# Fitting a nanobody to IcmJ

The surface this nanobody covers is largely helical, a patch of alanine, leucine and valine side chains with a histidine and several charged residues alongside. It belongs to the target, IcmJ (DotN) from Acetobacteraceae.

Target sequence: MHDLVAHFRAPKGSLTTQLLPADAQTACACCGLAGATLTVSATPLCLVCAPAYAADEEQIDQHAALIWLPQFDQGSLSRLLRAAWTALLVCPVGQPTHTHALTVLDDLSARRETALEKIGTYFPARLRRAVSTLAPHHILKRQSAASGLRILPVAAWREQHSDALSTLLSNRSRTP

Starting nanobody: EVQLVESGGGLVQAGGSLRLSCVASGINLGVLYNAWYRQPPGNERDWVATIFLDSTKYADSVKGRFTVSRDNAKNTLYLQMNSLEPEDTATYYCWDFADQIWGQGTLVTVSS

Backbone model:
Amino acid sequence: MHDLVAHFRAPKGSLTTQLLPADAQTACACCGLAGATLTVSATPLCLVCAPAYAADEEQIDQHAALIWLPQFDQGSLSRLLRAAWTALLVCPVGQPTHTHALTVLDDLSARRETALEKIGTYFPARLRRAVSTLAPHHILKRQSAASGLRILPVAAWREQHSDALSTLLSNRSRTP
Amino acid sequence: EVQLVESGGGLVQAGGSLRLSCVASGINLGVLYNAWYRQPPGNERDWVATIFLDSTKYADSVKGRFTVSRDNAKNTLYLQMNSLEPEDTATYYCWDFADQIWGQGTLVTVSS
Repeated sequence: MHDLVAHFRAPKGSLTTQLLPADAQTACACCGLAGATLTVSATPLCLVCAPAYAADEEQIDQHAALIWLPQFDQGSLSRLLRAAWTALLVCPVGQPTHTHALTVLDDLSARRETALEKIGTYFPARLRRAVSTLAPHHILKRQSAASGLRILPVAAWREQHSDALSTLLSNRSRTP
Repeated sequence: EVQLVESGGGLVQAGGSLRLSCVASGINLGVLYNAWYRQPPGNERDWVATIFLDSTKYADSVKGRFTVSRDNAKNTLYLQMNSLEPEDTATYYCWDFADQIWGQGTLVTVSS
């Protein structure tokens, strides 16, 4: 999902988020790993990937930020984030793996500043509002300029879903 | 399956240089968080350097002497070690954060 402009131009409608059974082995359509426990418009998603697909305009800026990361697609970013959050969950503070996880998260979070420099914001809802009224020829220019943007779930999303994420992350430690 | 294989270790005189390689299979190093560690004889593994995308970090003891880099076309991580000292003697390990996989290690011996 690296065409955020097209994604954000979709008409505002209710996207239905439904919990799938907790023991489901349904693969996430974004990252490909098992543990999809939500749907957004019938697309099965894990909790790590869900903010990239969620259309809840009023909450998205509280749960996610835009980062500039053209080196990863959204699914690859989510796989790295799952590894980092897993390390925070299962590794004691002070162990090398926990320290590395903090380094990864700090690096990813810092890439919000590059998004701000390139497109004027790191707030997804602000970008959505800016692109929702573009004329067709401006859409193509904006799509090119936004091609390296990714959605990074922030700590507030992890904290809000801590129990469900603990279940997800404890049961999976590598790609199928 | 993910594998990391280090090479390039050997015996070198103090003040000399050596370049270690770590070849990855089953993963693409260009999109991952990787580190070099070393284990001196009779001691625990110590962190040496980290590379993630365009960011690098180094332990104070090697800063300015060691450089970590990556060649995405060869899926290979490098550690360039200059101005080697006897205390740099250790088995050097490549490590991948996402899968938490270690290589087998390559021995570096720095003689005085």

All structures and outcomes here are computed, with each swap's effect inferred from a predicted interface rather than measured. Residues are numbered sequentially along each chain, not by an antibody scheme. Every candidate alters the current lead, meaning the best nanobody so far.

## CDR3, CDR2 and the target's helices

The binder's F97, in CDR3, nestles among target L80, A83, A84, A87, H100, A101 and V104. Is F97W an upgrade?

No, it is predicted to be a large downgrade. No reliable binding pose emerges, perhaps because tryptophan's double ring is too big for this mostly nonpolar pocket.

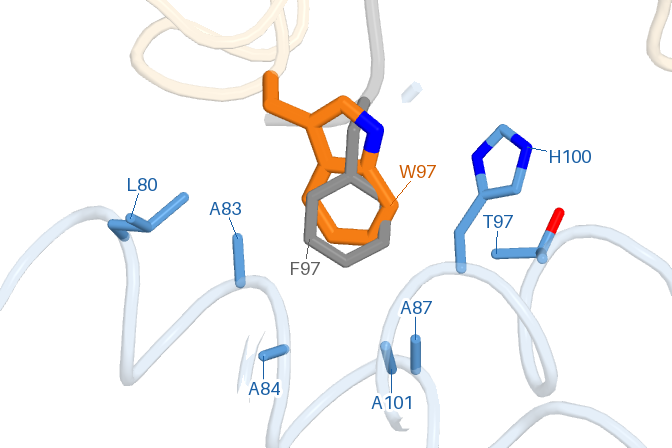
F97W, with the old side chain gray, the new one orange, and target residues including L80, A84 and H100 blue. Here and below, any dashes link polar atoms that lie close in one sampled model; some don't hold up in repeat predictions, and the text doesn't count them.

The binder's T50, in CDR2, only grazes target H100. Does T50Y leave binding intact?

No, it impairs predicted binding. The candidate cannot be placed with confidence, so crowding by the much larger tyrosine is only a guess.

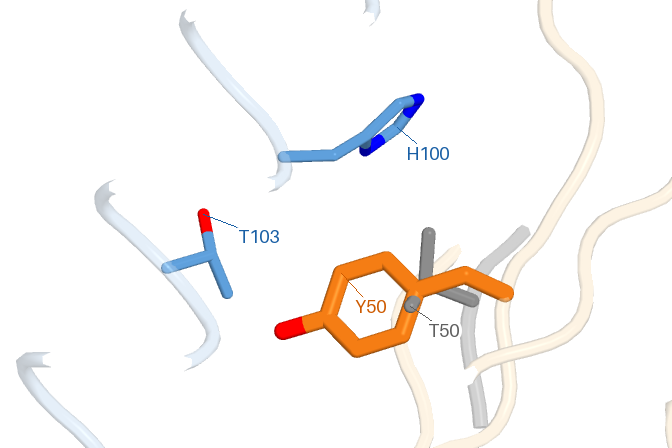
T50Y beside target H100 and T103.

F97Y adds a hydroxyl to the ring lying against target L80, A84 and their neighbors. Would you keep this candidate or drop it?

Drop it; modelled binding suffers badly. The pose becomes uncertain, and a likely reason is that the pocket offers the hydroxyl neither room nor a suitable hydrogen-bond partner.

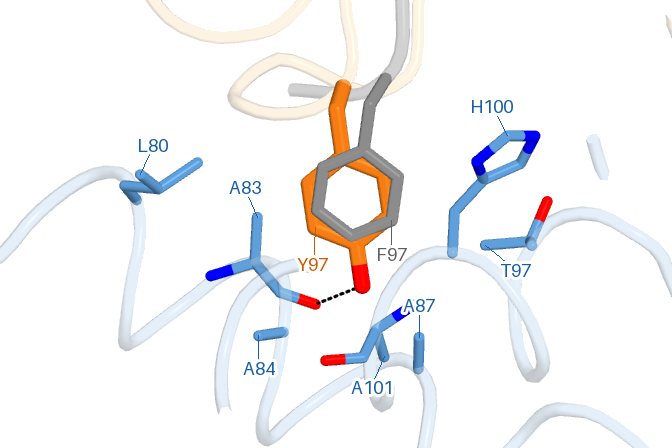
F97Y among target residues including A83, A84, A87 and A101.

Is F97N, which puts a small amide in place of that same pocket-filling ring, an upgrade?

No, the prediction is a steep downgrade, with no dependable pose. Asparagine probably leaves much of the pocket empty while bringing polar atoms into greasy surroundings.

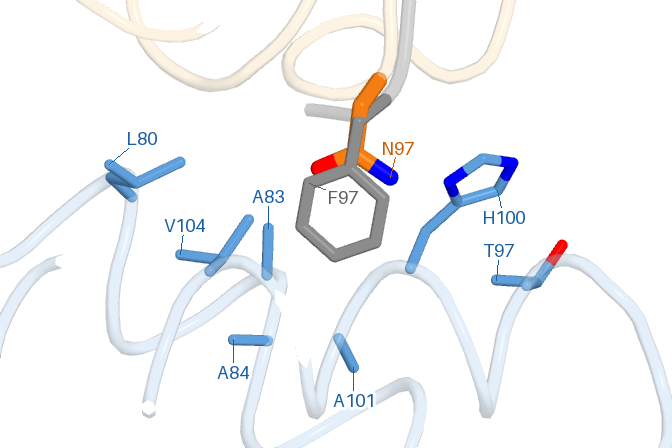
F97N laid onto the earlier design's pose, with target L80, A84, H100 and V104.

The binder's Q100, in CDR3, brushes target T97. Does Q100N leave binding intact?

Yes, and it improves predicted binding, so this candidate becomes the current lead. The shorter N100 holds no consistent contact with the target at this stage, which leaves the gain unexplained.

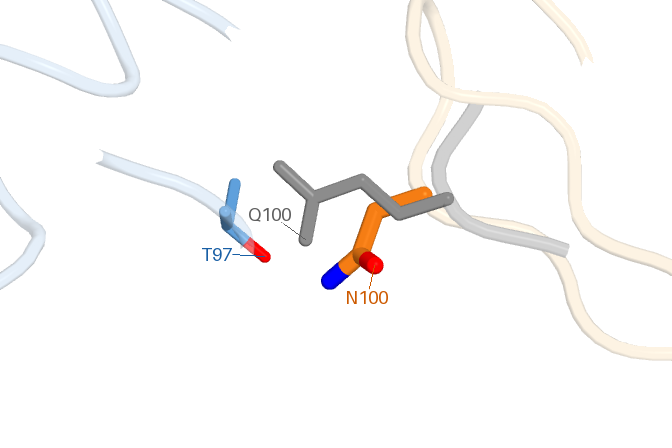
Q100N near target T97.

The binder's D99 forms a salt bridge with target R172. Would you keep D99T or drop it?

Drop it; computed binding suffers. The neutral threonine finds no lasting partner, suggesting that a negative charge is useful beside the target's arginines.

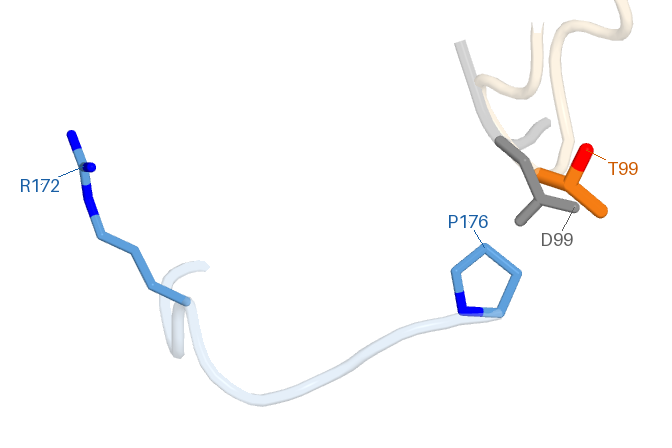
D99T with target R172 and P176.

## Around the target's H100

The binder's W95, in CDR3, rests against target H100. Is W95E an upgrade?

No, a predicted downgrade. The glutamate forms a salt bridge with target R174, binder T50 gains packing and a hydrogen bond with target H100, and binder F52 reaches target R111. However, binder Y33 loses its hydrogen bond to target H100, while binder L53 and F97 lose touch with target F72 and A87, respectively. The new contacts apparently cannot make up for the lost ring and the rearrangement.

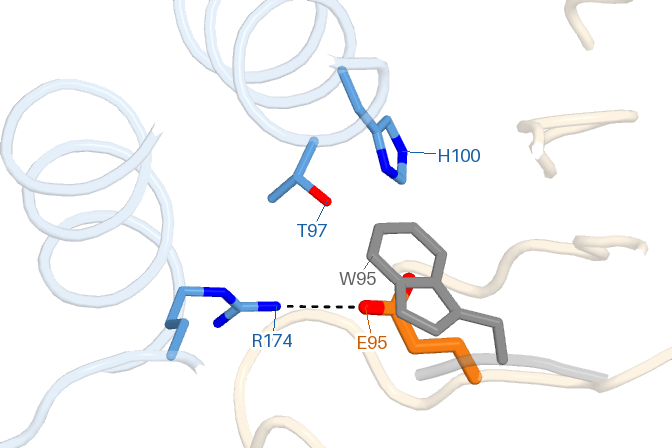
W95E with target T97, H100 and R174.

The binder's Y33, in CDR1, hydrogen-bonds to target H100 and lies against both it and V104, while binder W95 touches the same histidine. Do Y33W and W95H together leave binding intact?

No, they severely impair modelled binding, and no trustworthy pose remains. Enlarging one ring while shrinking the other may spoil the fit around the histidine, but neither swap can be singled out.

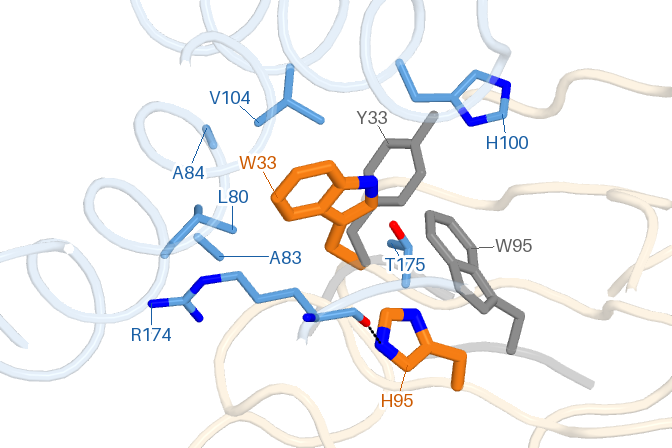
Y33W and W95H amid target residues including L80, H100 and V104.

## The CDR loops across the interface

In the binder, K57 of CDR2 skims target T103, and A98 of CDR3 hydrogen-bonds through its backbone to target R172. Would you keep or drop a candidate with K57R and A98V?

Keep it; predicted binding improves, and both swaps join Q100N in the current lead. R57 hydrogen-bonds to target T103, while V98 retains the backbone bond and adds packing against target R79 and L80. Arginine's reach and valine's extra nonpolar surface could each help, though their contributions cannot be separated.

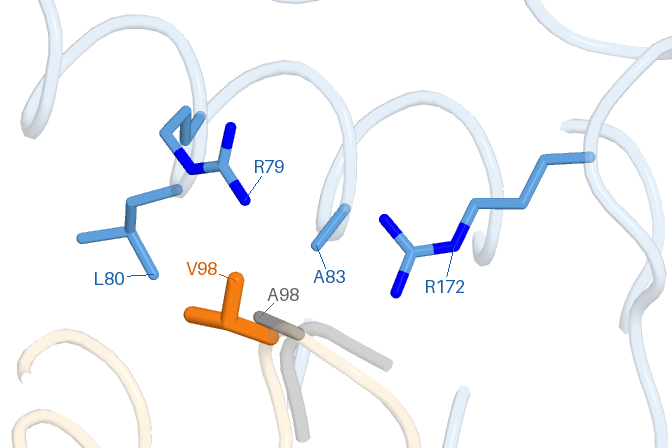
A98V with target R79, L80, A83 and R172.

The binder's S55 has no regular partner, and its N100 now lightly touches target R174 and T175. Is S55T with N100H an upgrade?

No, the pair is computed to be a downgrade. T55 just reaches target D107, the new histidine grazes target T97, and binder D54 picks up a salt bridge to target R111. These contacts do not explain the decline or show which swap causes it.

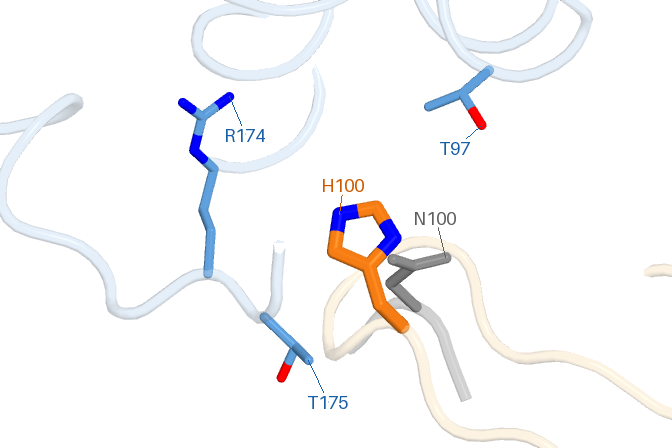
N100H with target T97, R174 and T175.

Does Y33Q, which replaces the binder tyrosine that bonds to target H100 and leans on V104, leave binding intact?

No, it sharply impairs predicted binding. Q33 settles against target L80, and other contacts shift: binder W47, T50 and F52 gain target P96, H100 and V104, respectively. Meanwhile, binder Y37 loses its hydrogen bond to target H100, and binder F52 and F97 part from target F72 and V104. The tyrosine seems to hold the wider interface in register in a way that flexible glutamine cannot.

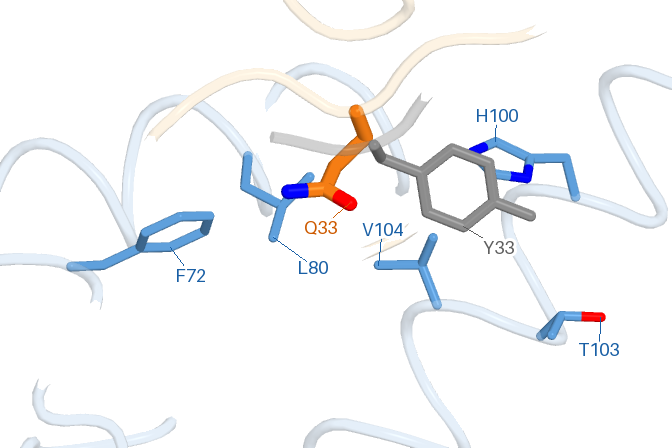
Y33Q with target F72, L80, H100, T103 and V104.

The binder's N100 still makes only glancing contact with target R174 and T175. Would you keep N100D or drop it?

Keep it; binding is predicted to improve, and D100 replaces asparagine in the current lead. It presses against both target residues and hydrogen-bonds to T175, including its backbone. Binder F97 adds packing and a backbone hydrogen bond with target R174, and framework W102 bonds to target T175. Aspartate is about the size of asparagine, so its charge probably helps secure this arginine-bearing tail of the target.

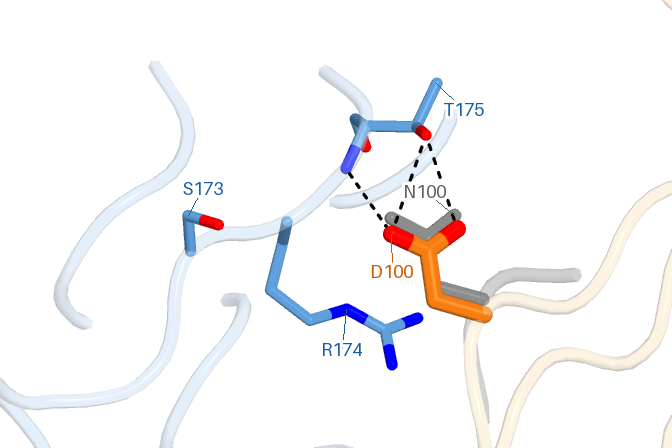
N100D beside target S173, R174 and T175.

The binder's F97 now engages target R174 as well as the pocket among the helices. Is F97P an upgrade?

No, it is a major predicted downgrade, without a convincing pose. Proline lacks both the aromatic ring and a backbone NH, so it may vacate the pocket and distort CDR3.

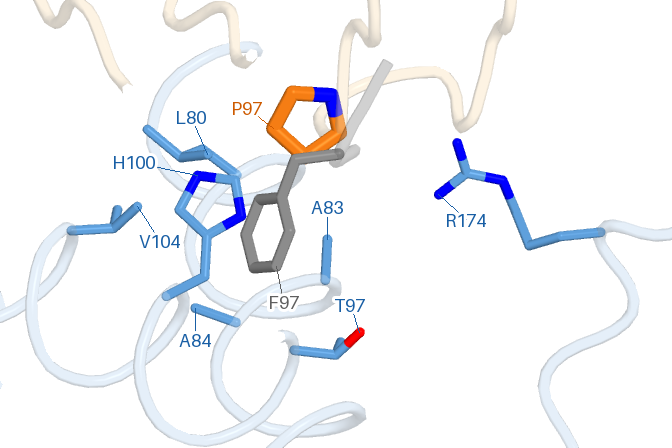
F97P with target residues including L80, H100, V104 and R174.

The binder's L53, in CDR2, sits against target Q71 and F72. Does L53W leave binding intact?

No, it impairs computed binding. Tryptophan touches the same two residues, so its bulk wins no new partner, but the contacts give no clear cause for the loss.

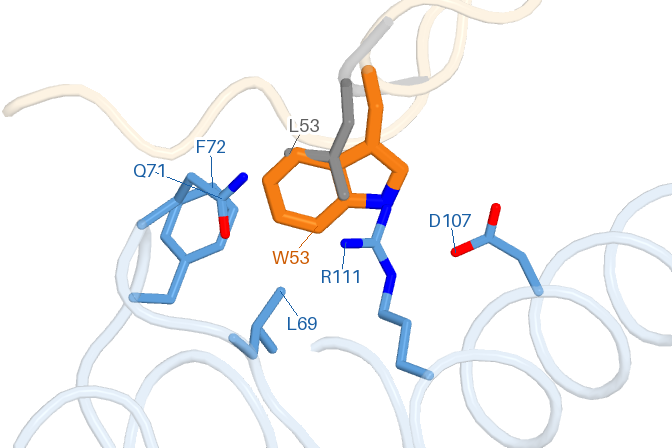
L53W near target Q71, F72 and R111.

The binder's L29, in CDR1, makes no sustained contact with the target. Would you keep L29V or drop it?

Either way; predicted binding hardly shifts, and the current lead retains leucine. Valine likewise has no steady partner, which probably explains the indifference.

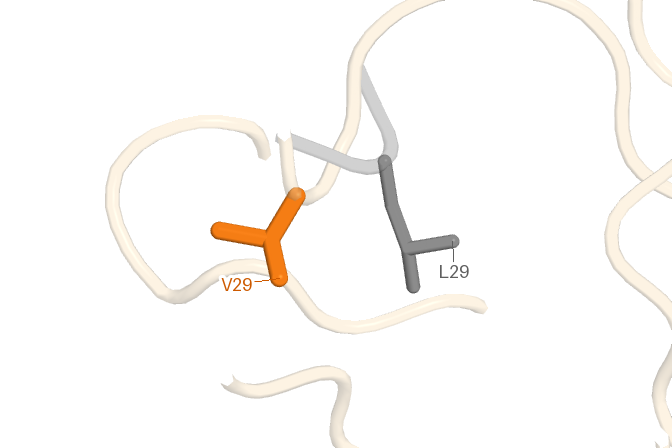
L29V, with the old binder laid onto the new pose and no target residue close enough to draw.

## The whole interface

The best design overall carries K57R, A98V and Q100D, the last reached by way of asparagine. Its interface is confidently modelled, and it is predicted to bind far better than the starting nanobody.

Final nanobody: EVQLVESGGGLVQAGGSLRLSCVASGINLGVLYNAWYRQPPGNERDWVATIFLDSTRYADSVKGRFTVSRDNAKNTLYLQMNSLEPEDTATYYCWDFVDDIWGQGTLVTVSS

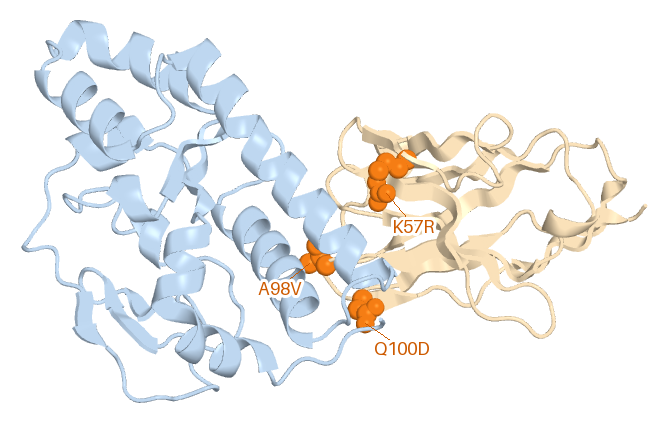
The final complex, with the target pale blue, the binder pale orange and side chains that differ from the start as orange spheres.

What does this target want from a binder? At the center, the predictions favor phenylalanine at binder position 97, fitted into the alanine-rich pocket. They also favor aromatics around target H100: Y33 and W95, accompanied in the final model by framework Y37 and W47. Nearby, the binder's nonpolar F52 and L53 cover target F72.

Around that core, they favor aspartates at binder positions 99 and 100. In the final model, D99 pairs with target R79 rather than R172, and D100 holds target R174 and T175. Arginine at 57 and valine at 98 are favored as a pair.

The predictions argue against making binder position 97 larger, polar or proline, trading the rings at 33 or 95 for flexible polar side chains, removing the charge at 99, and placing bulky aromatics at 50 or 53.